# A nanobody against a HigB family toxin

The starting design was a nanobody (VHH) that sat against a HigB family toxin, from a type II toxin-antitoxin system of Enterobacterales, using all three CDR loops and part of its framework. Binding was never measured; every structure and effect described here came from computational prediction.

Target sequence: MAMRLLGRDKLEELKRYEPSSKNWIDAWSTELSLSNWKSKEEVKKHFPKVENIGDQIFLFKVDCCASYVETIIDFNRLLVFVTSVKGNDSGY

Starting design: EVQLVESGGGLVQPGGSLTLSCAASGFIENIILDAWYRQAPGKKRELVAGILNSGNTYYMDSVKGRFTISRDNAKNSVYLQMNSLRAEDTAVYYCATSYLPDPEDENRVYDLWGQGTLVTVSS

This is the structural model for those sequences.
């Protein structure tokens, strides 16, 4: 069993707005589909640069860019919900 | 169209409490997440608290233990109880609801946003 990704359209929007993000986003999505994280410690081990701002709220920084992907992760349901993509607004 | 309307903001002293409310003007199908965001002057908007359709709640570290998010499905409303308020909690608070127009298409999530309500924590 592997993580399920909700809100993939926000990632597609980021790719269109920031084409240089495509390779990172595709790799990130692939790594999710091969993972079954059981804790925030496993997320941080897998993505050492990830920012955990509270509970299971994680900000994944997009390598190319000043953008990041904001998520809530539910370990019981193996769910990654993309709540927002940042970089984004007025001066991000 | 359905609108989200926040209320309950205001001026409060440090250590005080406020309850923010977010009422939906109509029915929203297939809700995934109800959330409160905040944006302080000159800062990026940040996720403060969320409640998933499972009932599970999530908080940023700086508010955990002080803020409580809840949802009343019968009133189509989401609340943020804010206790032990601090100056750094001063911000415009927005409610947001994320839902699936088509429950079979989890790629497409639609977001509704309120207009925001100002919370000022000041002596």
């Amino acid at each position: 069993m592997a993580m399920r990704l909700l809100g993939r359209d926000k990632l597609e929007e980021l790719k269109r707005y920031e084409p240089s993000s495509k390779n990172w986003i595709d790799a990130w999505s692939t790594e999710l589909s091969l993972s079954n994280w059981k804790s925030k410690e496993e997320v941080k081990k897998h993505f050492p640069k990830v920012e955990n701002i509270g509970d299971q709220i994680f900000l994944f920084k997009v390598d190319c860019c000043a953008s990041y992907v904001e998520t809530i992760i539910d370990f019981n349901r193996l769910l990654v919900f993309v709540t927002s993509v940042k970089g984004n607004d007025s001066g991000y | 169209e359905v609108q989200l309307v926040e209320s309950g903001g205001g001026l409060v002293q440090p250590g005080g409490s406020l309850t923010l409310s977010c009422a939906a003007s109509g029915f929203i199908e297939n809700i995934i997440l109800d959330a409160w965001y905040r944006q302080a002057p000159g800062k990026k908007r940040e996720l403060v608290a969320g409640i998933l359709n499972s009932g599970n709640t999530y908080y940023m570290d700086s508010v955990k233990g002080r803020f409580t998010i809840s949802r009343d499905n019968a009133k189509n409303s989401v609340y943020l109880q804010m206790n032990s308020l601090r100056a750094e909690d001063t911000a415009v608070y927005y409610c947001a609801t994320s839902y699936l127009p088509d429950p079979e298409d989890e790629n497409r999530v639609y977001d509704l946003w309120g207009q925001g309500t100002l919370v000022t924590v000041s002596s």

Numbering runs sequentially along each chain, without an antibody scheme, and residues belong to the binder unless marked as the target's.

I32, L33, S98 and V109 gathered around target F81, while L47 and Y58 covered target I57 and I72, all three on strands. Polar contacts accompanied this hydrophobic patch. K64, E106 and D111 formed salt bridges with target D55, R4 and K10 respectively, and the CDR3 backbone at E106 and N107 hydrogen-bonded to that of target G7, R8 and D9. Each step made one substitution in the incumbent, the best design so far.

## 1. Y58->H

With Y58->H in CDR2, the modelled interaction got weaker. Tyrosine had rested against target D55, Q56, I57 and I72, and the smaller histidine kept all but the first. Hydrogen bonds from the Y59 backbone to target D55 and from N107 to target R8 were also lost. The starting design remained the incumbent.

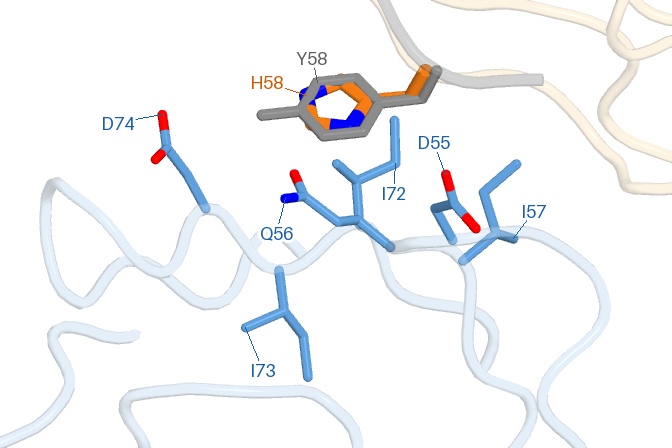
Y58->H, with the old side chain gray, the new one orange, and target residues including D55, Q56, I57 and I72 blue. Each close-up shows one of several predicted models, with close polar atoms joined by dashes; the text goes by what most predictions agree on, which may be fewer bonds.

## 2. S98->T

S98->T in CDR3 made the modelled interaction much weaker. Threonine touched target F81 as serine had, but N53, Y59 and E106 lost hydrogen bonds to target R77, D55 and G7 respectively. Branching so near the backbone may have shifted how the nanobody sat.

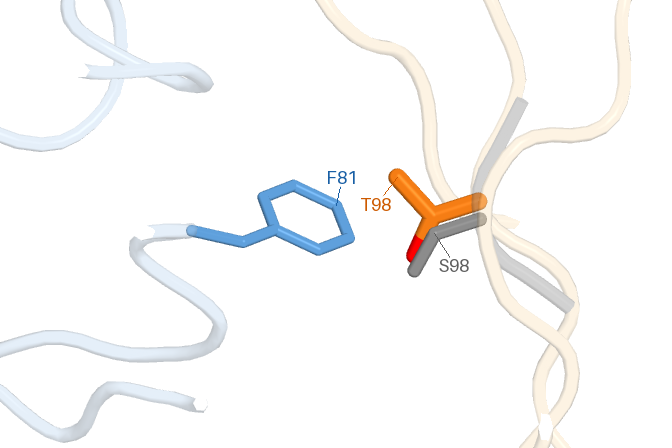
S98->T beside target F81.

## 3. S98->H

At the same position, S98->H left the modelled interaction about as strong as before. Histidine preserved the contact with target F81, although framework Y37 lost its hydrogen bond to target E70. Size alone therefore seemed not to explain the threonine result. Serine stayed.

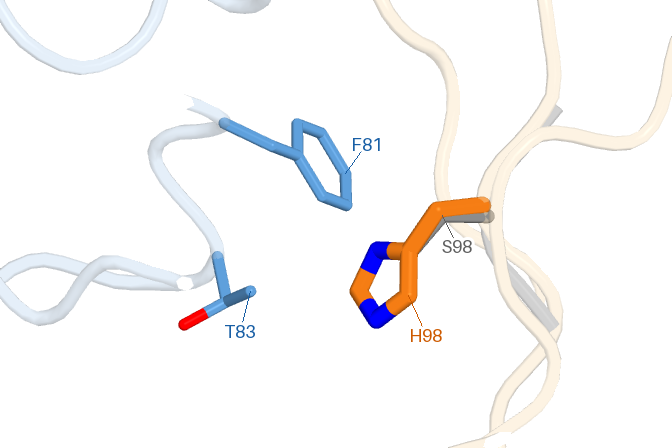
S98->H with target F81 and T83.

## 4. V109->E

The modelled interaction became much weaker after V109->E in CDR3. Glutamate gained a salt bridge with target K10 and a hydrogen bond to the backbone of target G7, but gave up valine's contact with target F81 and lay near the like charge of target D9. Y37, Y59 and D61 lost contacts too. Repulsion and lost packing probably outweighed the new bonds.

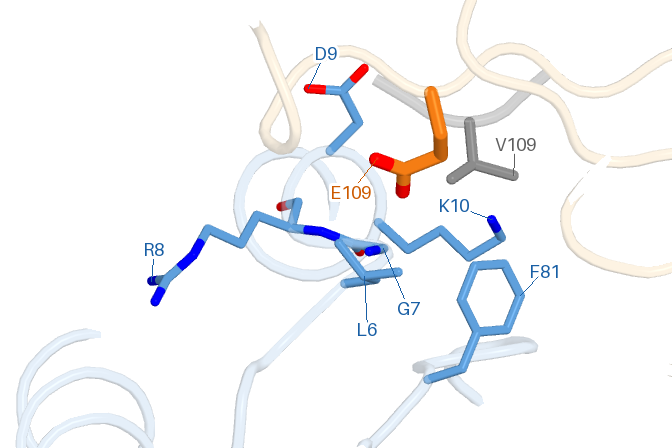
V109->E among target G7, D9, K10 and F81.

## 5. E106->P

E106->P, also in CDR3, greatly weakened the modelled interaction. Glutamate had paired with target R4, leaned on target L6 and shared a backbone hydrogen bond with target G7. The variant could not be placed reliably, so its contacts were unknown. Proline lacks both a charge and a backbone NH and restricts loop shape, any of which could have mattered.

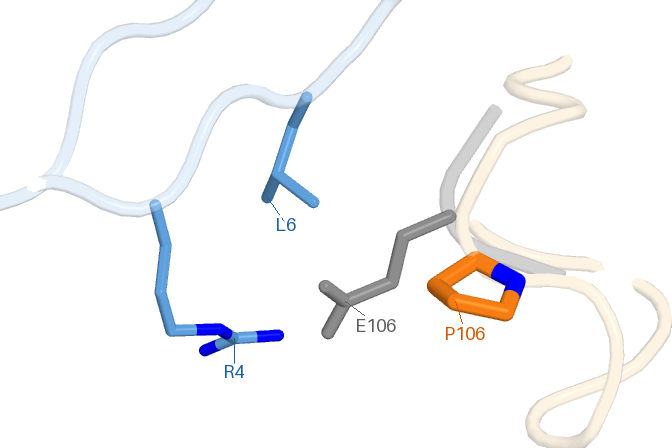
E106->P with target R4 and L6.

## 6. N107->H

The neighbouring substitution N107->H gave a much weaker modelled interaction. Histidine still touched target R8 and formed a hydrogen bond to it, but the main-chain bonds to target R8 and D9 disappeared, as did contacts made by Y37, N53 and Y58. A side chain can influence backbone pairing, and asparagine may have supported the loop shape needed here.

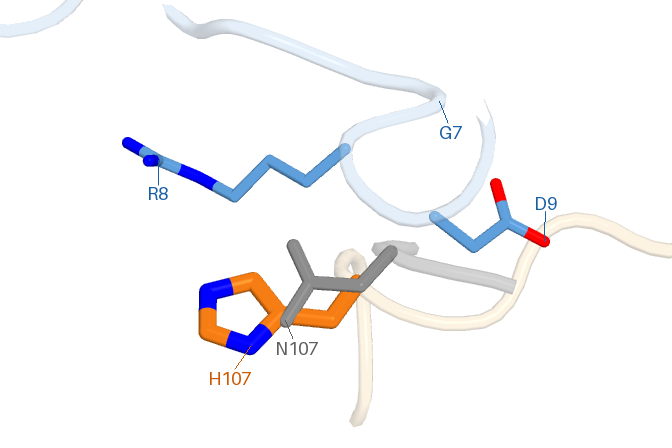
N107->H alongside target G7, R8 and D9.

## 7. V109->F

When V109->F was tried, the modelled interaction got weaker. Phenylalanine retained target G7 and F81, reached target K10 and bonded through its backbone to target D9, while L33 picked up target T83. However, E106 and N107 lost their backbone bonds to target G7 and R8, and Y58 left target D55. The bulky ring plausibly displaced the adjoining stretch of CDR3.

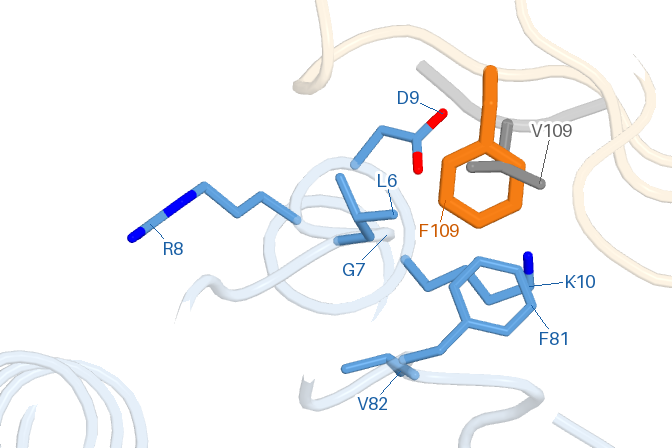
V109->F near target G7, D9, K10 and F81.

## 8. L33->I

In CDR1, L33->I weakened the modelled interaction. Leucine had spanned target I72 and F81, whereas its isomer reached only the latter. Y59 and D61 also lost contacts with target D55 and G54. Because the two side chains are similarly hydrophobic, shape was the likelier cause.

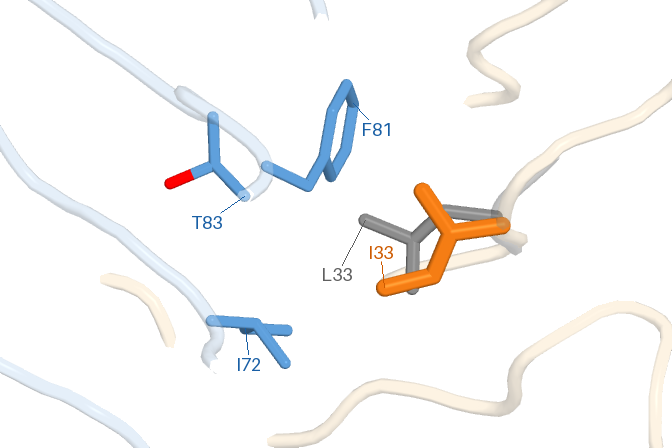
L33->I facing target I72, F81 and T83.

## 9. Y58->W

A weaker modelled interaction followed Y58->W. Like histidine, tryptophan held target Q56, I57 and I72 but let go of target D55. Nearby, Y59 and D61 lost backbone hydrogen bonds to target D55 and I53, and D61 left target G54. A new bond from V109 to target K10 apparently did not compensate. The starting design was still the incumbent.

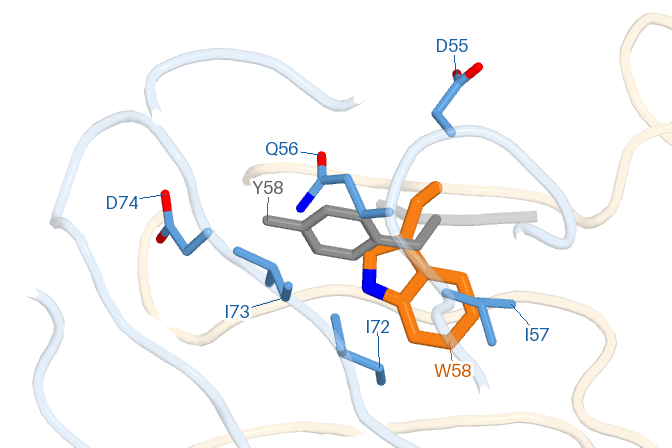
Y58->W with target D55, Q56, I57 and I72.

## 10. N53->D

With N53->D in CDR2, the modelled interaction got stronger. Asparagine's hydrogen bond to R77, in a target loop, became a salt bridge. Aspartate has nearly the same shape, so it probably added attraction to the positive arginine without disturbing the fit. This variant became the incumbent.

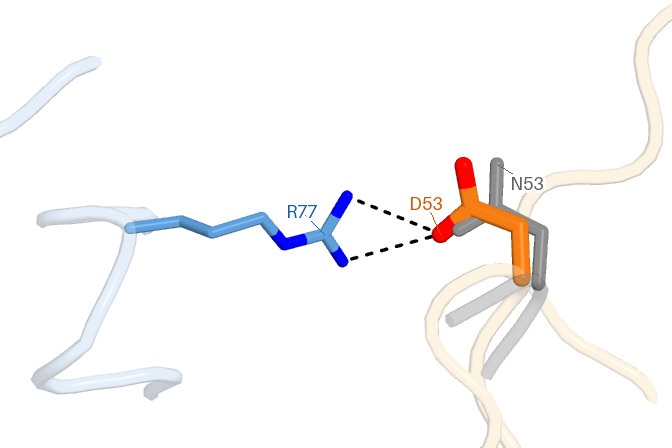
N53->D opposite target R77.

## 11. Y59->K

Y59->K, in CDR2 of the new incumbent, left the modelled interaction essentially unchanged. Both residues bonded to target D55 through their backbone, which may explain why so different a side chain was tolerated. K64 stopped packing against target D55, and the substitution was not carried forward.

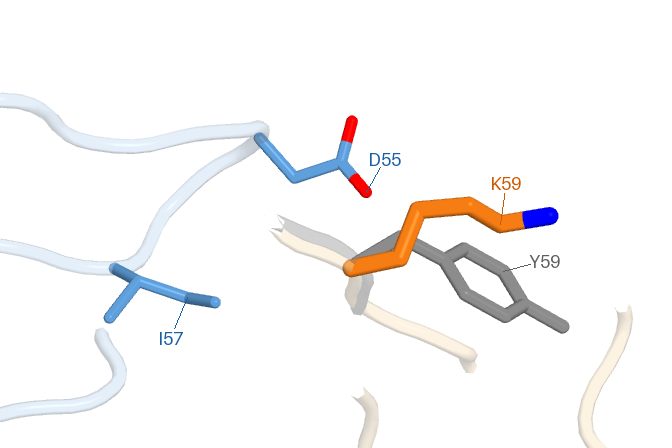
Y59->K near target D55 and I57.

## 12. Y59->D

Y59->D made the modelled interaction weaker. The backbone bond survived, but aspartate put a negative charge close to target D55. Y37 lost its bond to target E70 and K64 its packing against target D55, while R108 met target D9. Since lysine had been tolerated, charge repulsion was a reasonable explanation. Tyrosine was retained.

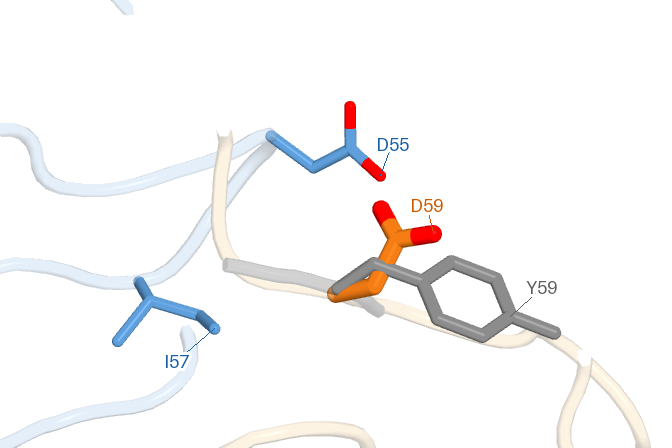
Y59->D near target D55 and I57.

## 13. E106->D

The modelled interaction got weaker with E106->D. Aspartate maintained the salt bridge with target R4 and the contact with target L6, but not the backbone bond to target G7. Reaching the arginine with a shorter side chain may have pulled the main chain out of position.

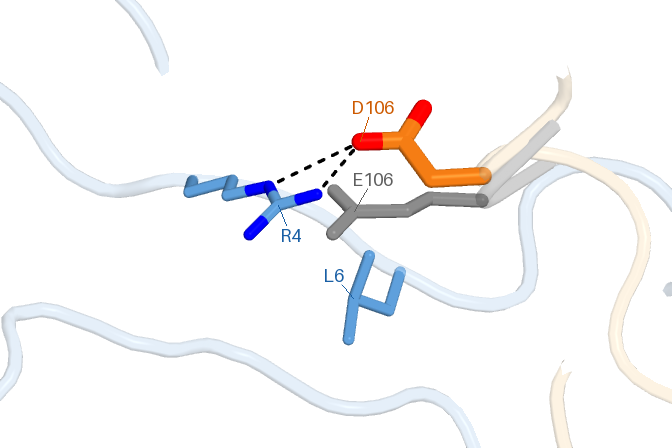
E106->D beside target R4 and L6.

## 14. Y58->N

Y58->N strengthened the modelled interaction. Asparagine gave up tyrosine's packing against target Q56 and I72, stayed against target D55 and I57, and hydrogen-bonded to the backbone of target Q56. That bond, together with the target D55 contact that histidine and tryptophan had lost, may account for the gain. The variant, carrying D53 and N58, became the incumbent.

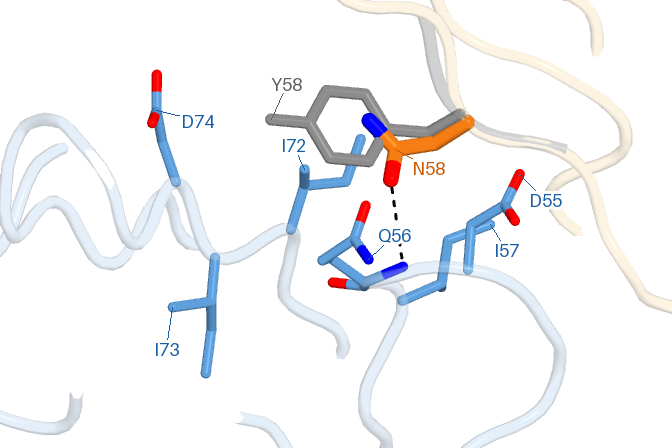
Y58->N among target D55, Q56, I57 and I72.

## 15. S98->H

Repeated on this incumbent, S98->H made the modelled interaction weaker. Histidine again touched target F81, and R108 gained a salt bridge with target D9, but L47 lost target E70 and both N58 and Y59 lost target D55. The same substitution had been neutral in step 3, suggesting that its effect depended on the rest of the binder. Serine was kept.

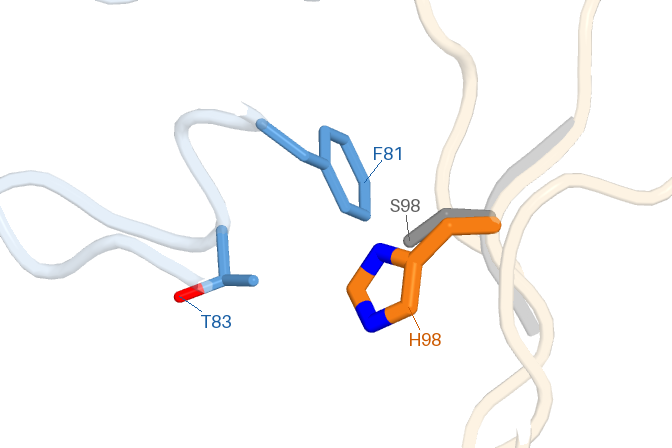
S98->H next to target F81 and T83.

## 16. I31->V

I31->V in CDR1 made no appreciable difference to the modelled interaction. Neither residue was in consistent contact with the target, so removing one carbon presumably changed little at the interface. The incumbent stood.

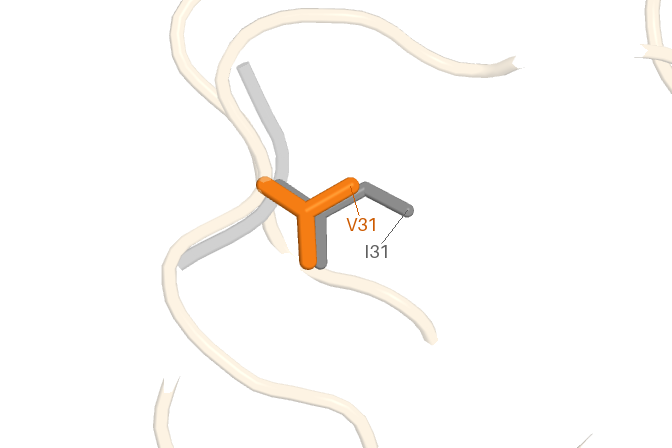
I31->V, with no target residue close enough to be drawn.

## The final design and what this target wants

The best design was that of step 14, combining N53->D and Y58->N. Its modelled interaction was much stronger than the starting design's, and its interface was predicted with confidence.

Final design: EVQLVESGGGLVQPGGSLTLSCAASGFIENIILDAWYRQAPGKKRELVAGILDSGNTNYMDSVKGRFTISRDNAKNSVYLQMNSLRAEDTAVYYCATSYLPDPEDENRVYDLWGQGTLVTVSS

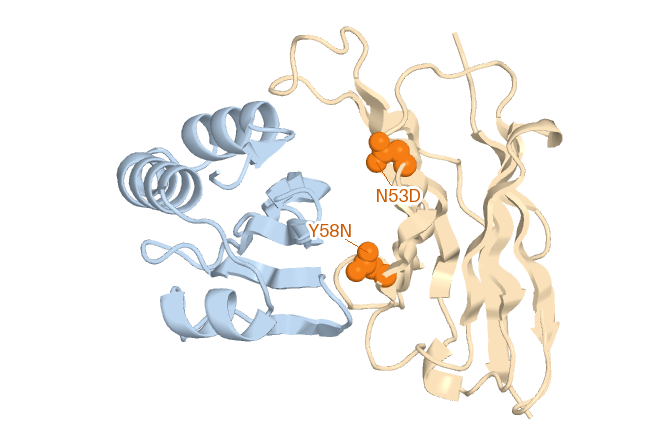
The final complex, with the target pale blue, the binder pale orange, and the substituted side chains D53 and N58 as orange spheres.

The predictions favored a binder that covered target I57, I72 and F81 with hydrophobic side chains, here I32, L33, L47, L52 and V109, with a small serine at 98. In CDR2 they favored aspartate at 53, opposite target R77, and asparagine at 58, within reach of the backbone of target Q56. In CDR3, glutamate at 106 and asparagine at 107 best preserved main-chain pairing with target G7 to D9. Y37, R45, D61, K64 and D111 supplied further polar contacts, though none was varied.

The predictions disfavored beta-branched replacements at 33 and 98, histidine or tryptophan at 58, proline or aspartate at 106, histidine at 107 and phenylalanine at 109. Histidine at 98 was at best neutral. Added negative charge was favored opposite the target's arginine, but not at 59 or 109, beside target D55 and D9. Overall, the favored substitutions refined a local polar contact while leaving the surrounding backbone hydrogen bonds in place.